Student: Which surface does this minibinder cover on its target, a PqqD family protein from Alphaproteobacteria?

The target is: MAVSSNFPEPDDLINTAVFHIVDTACFLWETMDDAYVIYDKRSGHSQVLNDFAREIFALFEDGPCSLPDLLIAFEEILERPVEDELKQQIRQTIVIFDSMGLIEPIMSEQEK

The starting binder is: RRYRPGERLPPVLVRPSGVGPRVFVYTIEPTDAETDEETIALLARSFRSLPPRDRRQLARLLRRLFGFPDEIAREILRRAQ

Predicted structure:
Amino acid sequence: MAVSSNFPEPDDLINTAVFHIVDTACFLWETMDDAYVIYDKRSGHSQVLNDFAREIFALFEDGPCSLPDLLIAFEEILERPVEDELKQQIRQTIVIFDSMGLIEPIMSEQEK
Amino acid sequence: RRYRPGERLPPVLVRPSGVGPRVFVYTIEPTDAETDEETIALLARSFRSLPPRDRRQLARLLRRLFGFPDEIAREILRRAQ
Repeated sequence: MAVSSNFPEPDDLINTAVFHIVDTACFLWETMDDAYVIYDKRSGHSQVLNDFAREIFALFEDGPCSLPDLLIAFEEILERPVEDELKQQIRQTIVIFDSMGLIEPIMSEQEK
Repeated sequence: RRYRPGERLPPVLVRPSGVGPRVFVYTIEPTDAETDEETIALLARSFRSLPPRDRRQLARLLRRLFGFPDEIAREILRRAQ
């Protein structure tokens, strides 16, 4: 099971931290109809992302993102504020990507 | 993705690794299965725990990414009911 840390990520961390894609040399990508498939060389697992998850992953491919960064990006695309339901769906996607080991938080000063 | 026609089915199973109202993330992971029947049985069992829409999507992916014959994908869906 691909878990990014020994501790469950607290809500504060998910809501505030900047996440980045784990070392991309570990992954191979393939686009299919409505699916995006990521092969993890470390585990031999293939992860299947739907269009919504793929869109969020593409934002991380552009660079490290926090949840506020993602919300700003979505507000620009939608040309209106992100509603609470969509915000929670974006947040849940971060939780999922972190739990799968696809992204991890950037730790400033190693949590001194 | 590694399947070659005429060979043993890729020994894999499928499980949800992240499911939400708008998000579907599934893991296709290797197994120790030694026969096609073992692979089919494992996939049918793992499919049974999934919503029917997801079963159909994943059966399609098995055909296209792993080269599963269409009749095998249908058998997996039938057993998963």

Tutor: It covers the edge and face of a β-sheet and the neighbouring helices. A binder strand pairs with target S46 and V48, the preceding loop lies near target F52 and Q89, and a binder helix rests over target M32. All structures and binding effects here are inferred by computation rather than observed.

Student: Binder F24 lies against target N50, sharing a backbone hydrogen bond. Is the binder improved by F24T?

Tutor: It appears so, with a large predicted gain. T24 adds a hydrogen bond to N50, and binder R60 gains a salt bridge with target D34. A small polar side chain probably suits the asparagine better than a phenyl ring. This mutant becomes the parent, the best design so far, on which further changes are made.

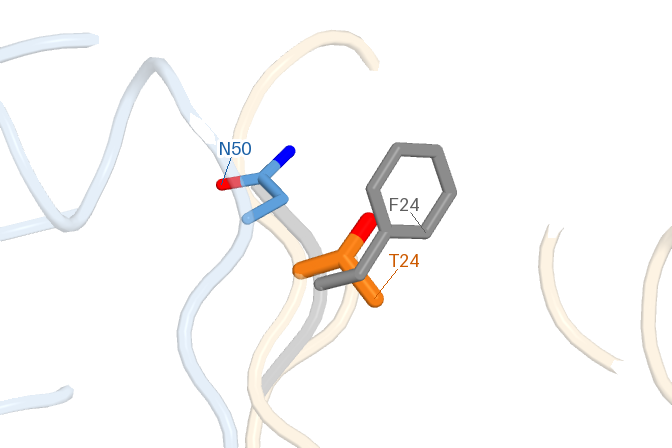
F24T beside target N50, with the old side chain gray, the new one orange and target residues blue. Dashes in these pictures mark polar contacts in a single prediction; only those that persist from model to model count as bonds in the text.

Student: Binder V25 touches target L49 and M100. What is expected of V25I?

Tutor: Likely improved binding, so it becomes the parent. I25 also reaches target A53, I96 and F97, suggesting that the extra carbon fills this hydrophobic pocket better.

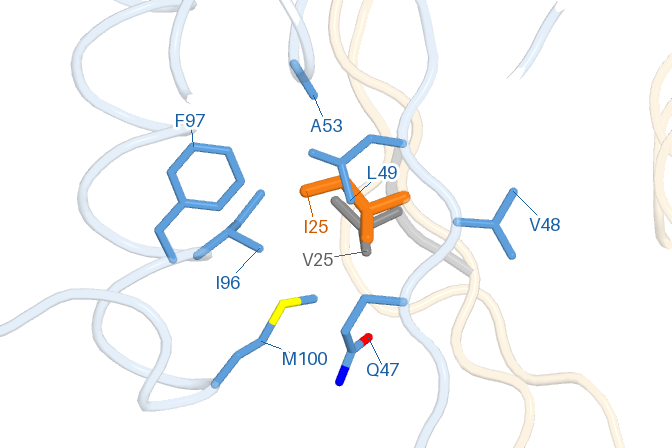
V25I among target L49, A53, I96, F97 and M100.

Student: In the binder helix, L61 rests on target M32, V37 and V48. In which direction does L61W push binding?

Tutor: Sharply downward in the prediction, so the parent stays. W61 hydrogen-bonds to target D34 and touches A35 and V48, but leaves M32 and V37. The indole may be too bulky for that patch.

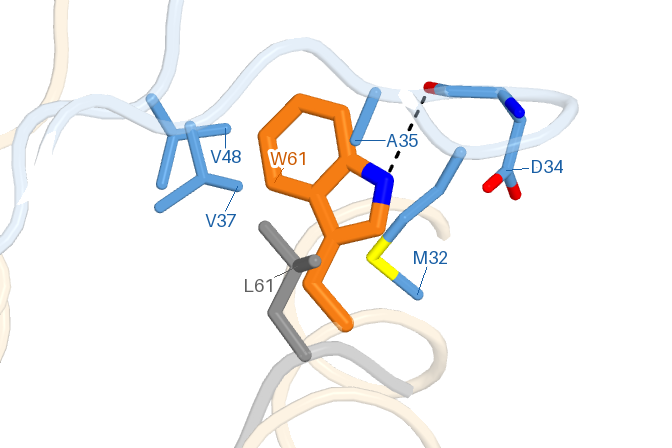
L61W with target M32, D34, A35, V37 and V48.

Student: Binder S17 only grazes target Q47, I96 and M100. Does S17W, together with L61I on that same sheet patch, gain or lose affinity?

Tutor: It gains predicted affinity, and both changes enter the parent. W17 lies on I96 and M100, while I61 keeps leucine's partners. Covering more nonpolar surface may help, but neither change can be credited alone.

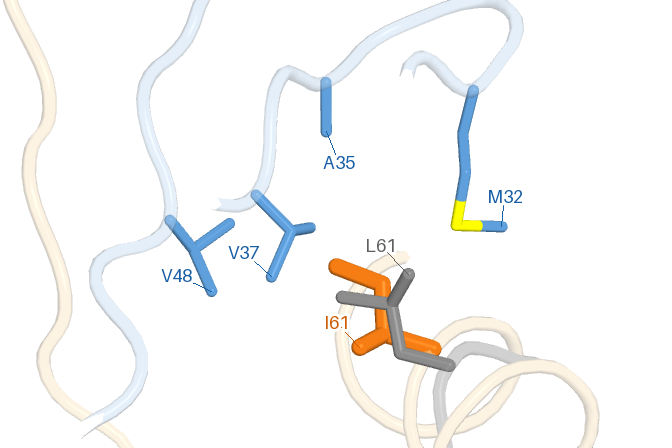
L61I with target M32, A35, V37 and V48.

Student: Binder V19 touches target Q89 and Q92, while binder Q57 touches target A35 and hydrogen-bonds to the D34 backbone. Do V19T and Q57K improve things?

Tutor: It appears not; predicted binding is about the same, and the parent stays. T19 meets target Q92 and I96. K57 keeps the backbone bond but forms no salt bridge, so its charge seems to add little.

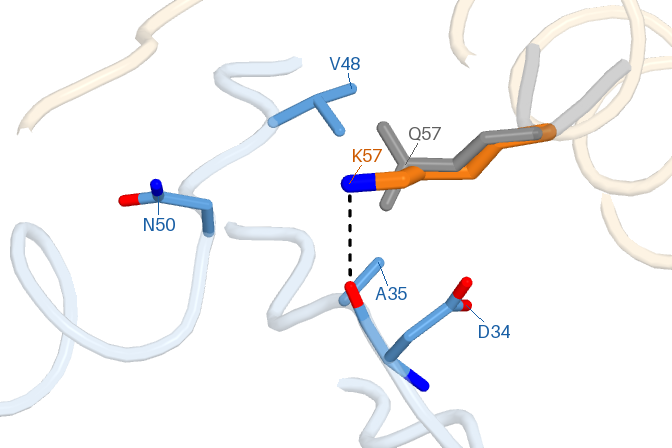
Q57K near target D34, A35, V48 and N50.

Student: Binder R22, in the loop, leans on target L86 and Q89, makes backbone hydrogen bonds to N50 and Q89, and sits near the like-charged R80. What is expected of R22G?

Tutor: Likely impaired binding, so it is dropped. G22 has no lasting contact with the target. Removing the side chain probably costs packing and loosens the loop.

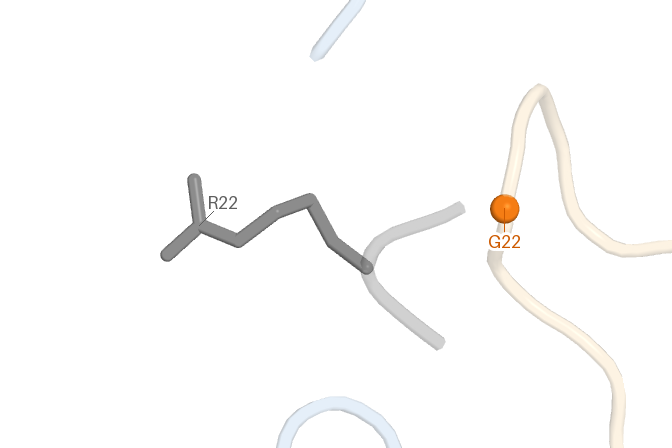
R22G, with the old binder laid onto the new pose and no target residue near enough to draw.

Student: And which way does R22Y, replacing the same arginine, push binding?

Tutor: Nowhere much in the model, so R22 stays. Y22 keeps the backbone bonds and packing, adds target F52 and E85, and hydrogen-bonds to E83. The extra contacts bring no evident benefit.

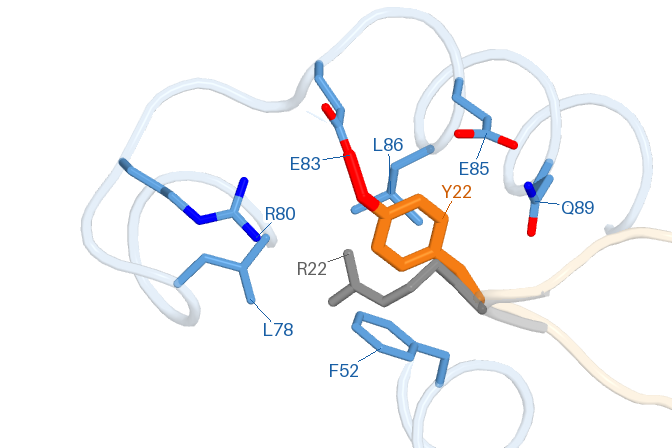
R22Y among target F52, R80, E83, E85, L86 and Q89.

Student: Binder L58 sits in the helix against target V48. Does L58R gain or lose affinity?

Tutor: It loses predicted affinity and is set aside. R58 finds no stable partner, and binder I61 loses target V37. A charged side chain probably fits poorly beside this nonpolar patch.

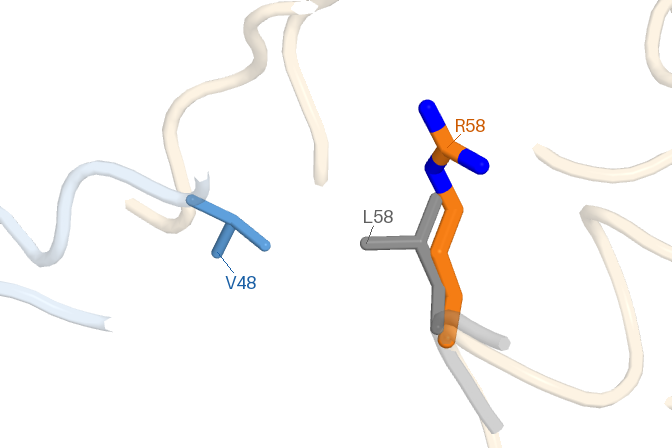
L58R beside target V48.

Student: Binder R1 touches target Y39, and binder I61 covers target M32, V37 and V48. Is the parent improved by R1W with I61L?

Tutor: It appears not; modelled binding worsens, and neither is kept. Both new residues retain the old partners, so the contacts do not explain the loss or say which change causes it.

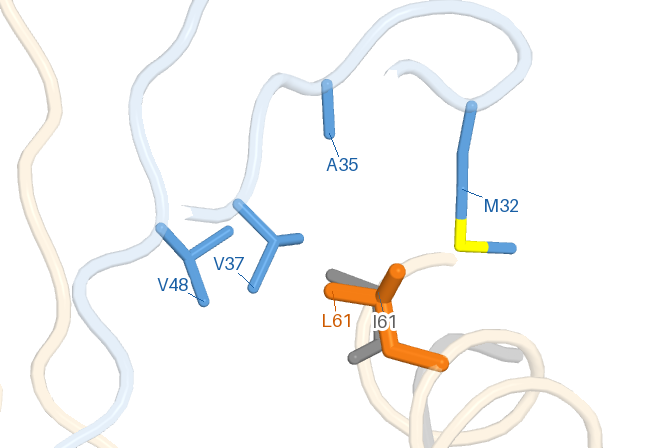
I61L with target M32, A35, V37 and V48.

Student: Binder W17 covers target I96 and M100, and binder T24 hydrogen-bonds to target N50. How should W17L with T24F compare?

Tutor: Binding is likely much impaired, so the parent stands. L17 reaches only I96, and F24 keeps the backbone bonds but lacks threonine's side-chain bond. Both losses may matter, and the result agrees with the earlier preference for T24.

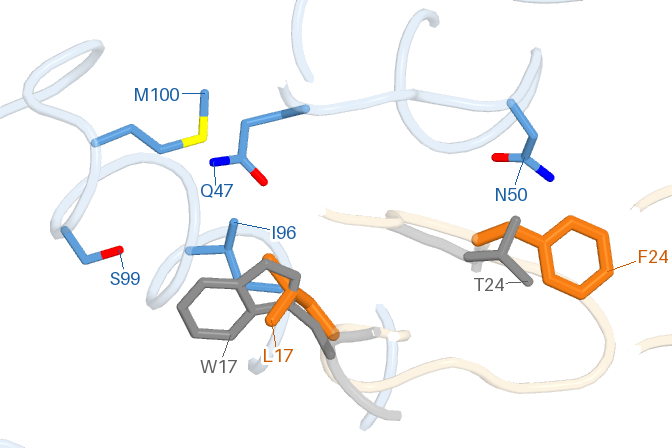
T24F and W17L with target Q47, N50, I96, S99 and M100.

Student: In this parent, binder I25 touches target L49 and I96. Where does I25M push binding?

Tutor: Downward, by prediction, so I25 stays. M25 additionally reaches target A53, T93, F97 and M100, but binder R22 loses its backbone bond to target Q89. Perhaps the longer, more flexible chain disturbs the adjoining loop.

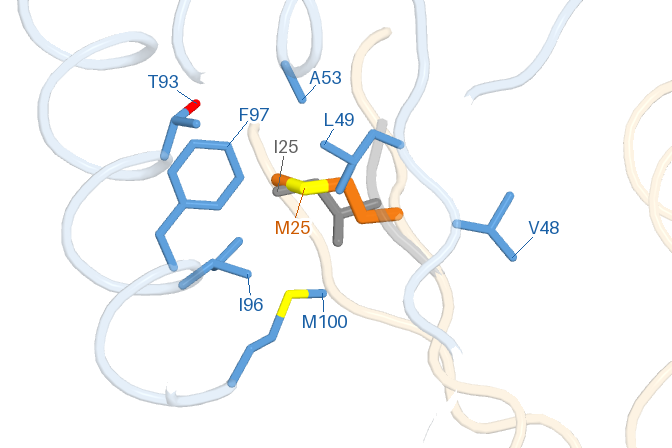
I25M among target L49, A53, T93, I96, F97 and M100.

Student: Binder R64, in the helix, lies against target M32. Does R64V gain or lose affinity?

Tutor: Neither; computed affinity is roughly conserved, and the parent stays. V64 still touches M32, which suggests that this contact needs no charge.

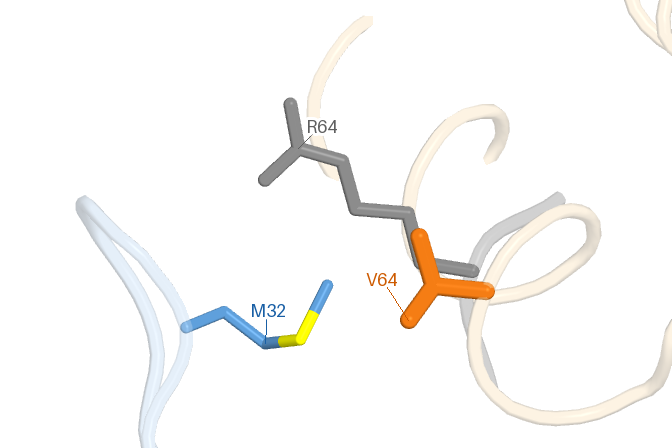
R64V beside target M32.

Student: Binder P21 skims target E85 and Q89, and binder Q57 bonds to the target D34 backbone. Does P21T with Q57Y help?

Tutor: It appears not; predicted binding worsens greatly, and both are dropped. T21 merely brushes target Q92, while Y57 touches target D34, A35 and V48 without the hydrogen bond. Losing that bond or proline's rigidity could be responsible.

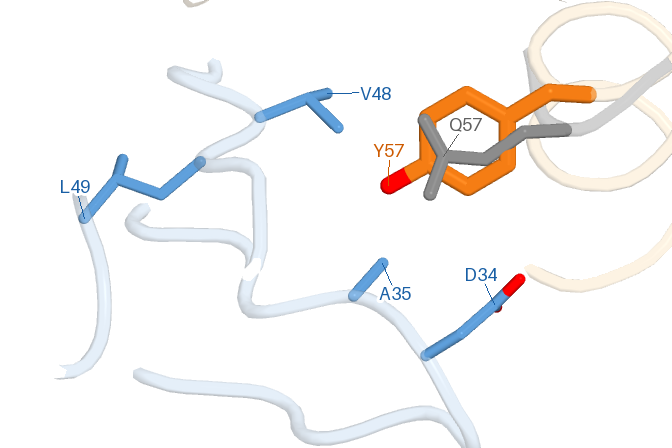
Q57Y with target D34, A35, V48 and L49.

Student: Returning to binder R22, against target L86 and Q89, what is expected of R22L?

Tutor: Likely comparable binding, so the parent is unchanged. L22 preserves the packing and backbone bonds and adds target F52. Since arginine, tyrosine and leucine fare alike and glycine worse, bulk seems to matter more than charge.

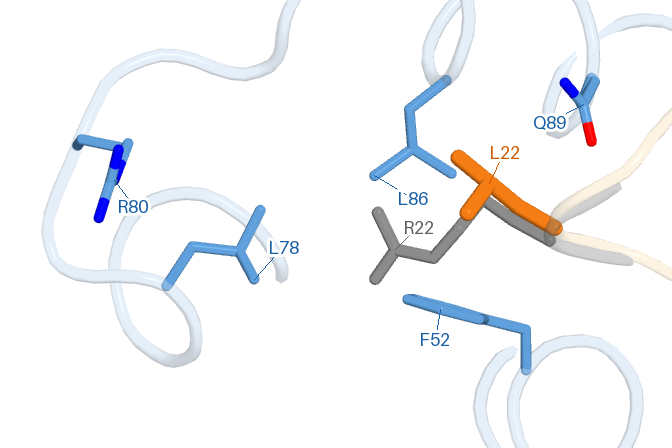
R22L among target F52, L78, R80, L86 and Q89.

Student: Binder F66, in the helix, hardly reaches target S46. In which direction does F66A push binding?

Tutor: Steeply downward in the model, so F66 stays. A66 makes no persistent contact, and binder R22 and V23 lose backbone bonds to target Q89. The ring may support the binder's own fold, and through it the interface.

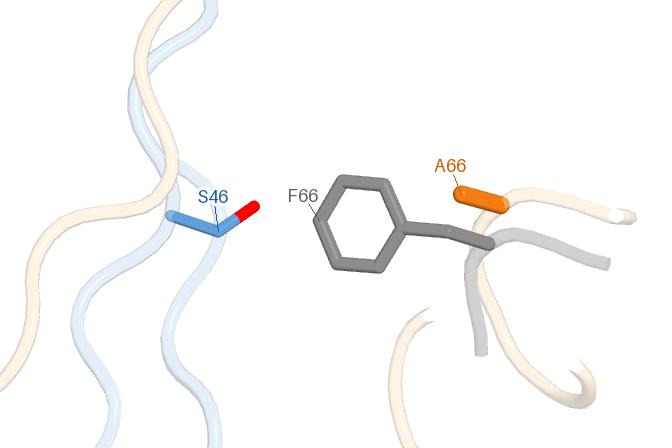
F66A near target S46.

Student: Binder Y26 and I28 pair their backbones with target V48 and S46, respectively, and I28 also leans on V48. Does Y26S with I28N gain or lose affinity?

Tutor: It is predicted to lose a great deal and is discarded. The mutant cannot be placed reliably on the target, so its contacts are unknown. Small polar residues may destabilize the strand, though the two changes cannot be separated.

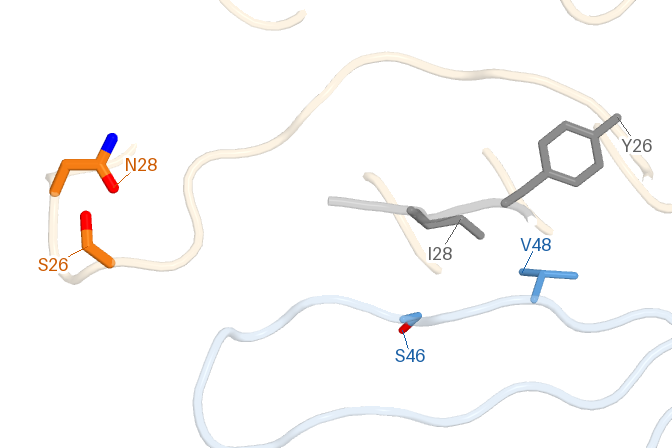
I28N and Y26S with target S46 and V48, the mutant laid onto the parent's pose.

Student: Binder T27 touches target H45 and hydrogen-bonds to Q47, while binder F66 grazes target S46. Is the binder improved by T27Y with F66L?

Tutor: It appears not; predicted binding is far worse, and the parent stays. No trustworthy bound arrangement emerges. Tyrosine might crowd the paired strands, or leucine might support the fold less well.

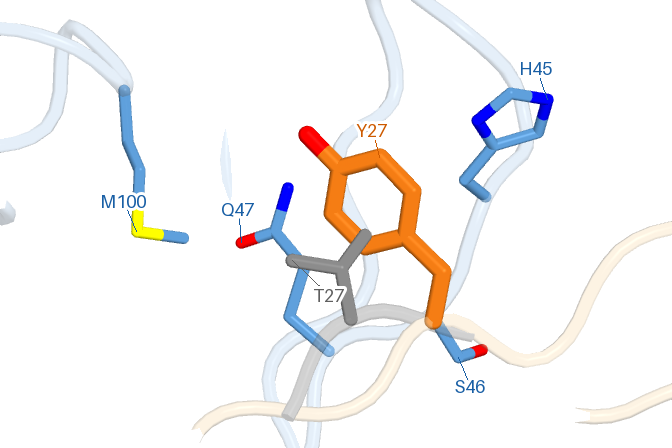
T27Y with target H45, S46, Q47 and M100.

Student: Which design ranks best overall?

Tutor: The one carrying S17W, F24T, V25I and L61I, predicted to bind far better than the start, with a confidently modelled interface.

Its sequence is: RRYRPGERLPPVLVRPWGVGPRVTIYTIEPTDAETDEETIALLARSFRSLPPRDRRQLARILRRLFGFPDEIAREILRRAQ

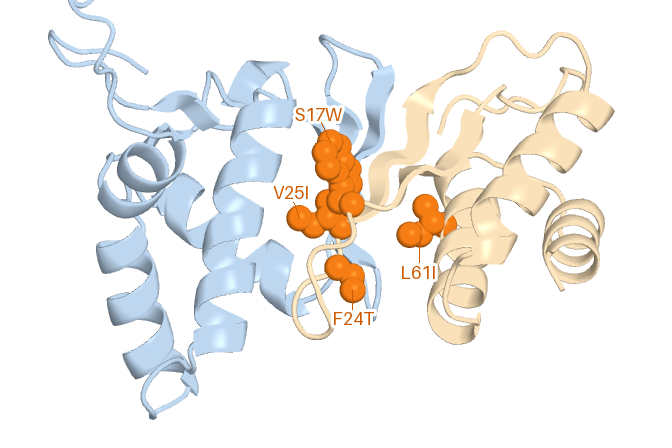
The whole final complex, with the target pale blue, the binder pale orange and side chains that differ from the start as orange spheres.

Student: What does this target want from a binder?

Tutor: The predictions favor a binder strand, with Y26, T27 and I28, paired along target S46 to V48. Just before it, they favor small, polar threonine at 24 beside target N50, and isoleucine over valine or methionine at 25, by target L49 and I96. On either side they favor nonpolar cover: binder W17 on target I96 and M100, and aliphatic L58 and I61 on the sheet around target V48, although W17 and I61 are supported only by paired changes.

Binder position 22 appears to need a substantial side chain, charged or not, and 64 tolerates valine. The predictions argue against glycine at 22, phenylalanine at 24, arginine at 58, tryptophan at 61, small polar residues at 26 and 28 together, and trimming F66 to alanine, however little it touches the target.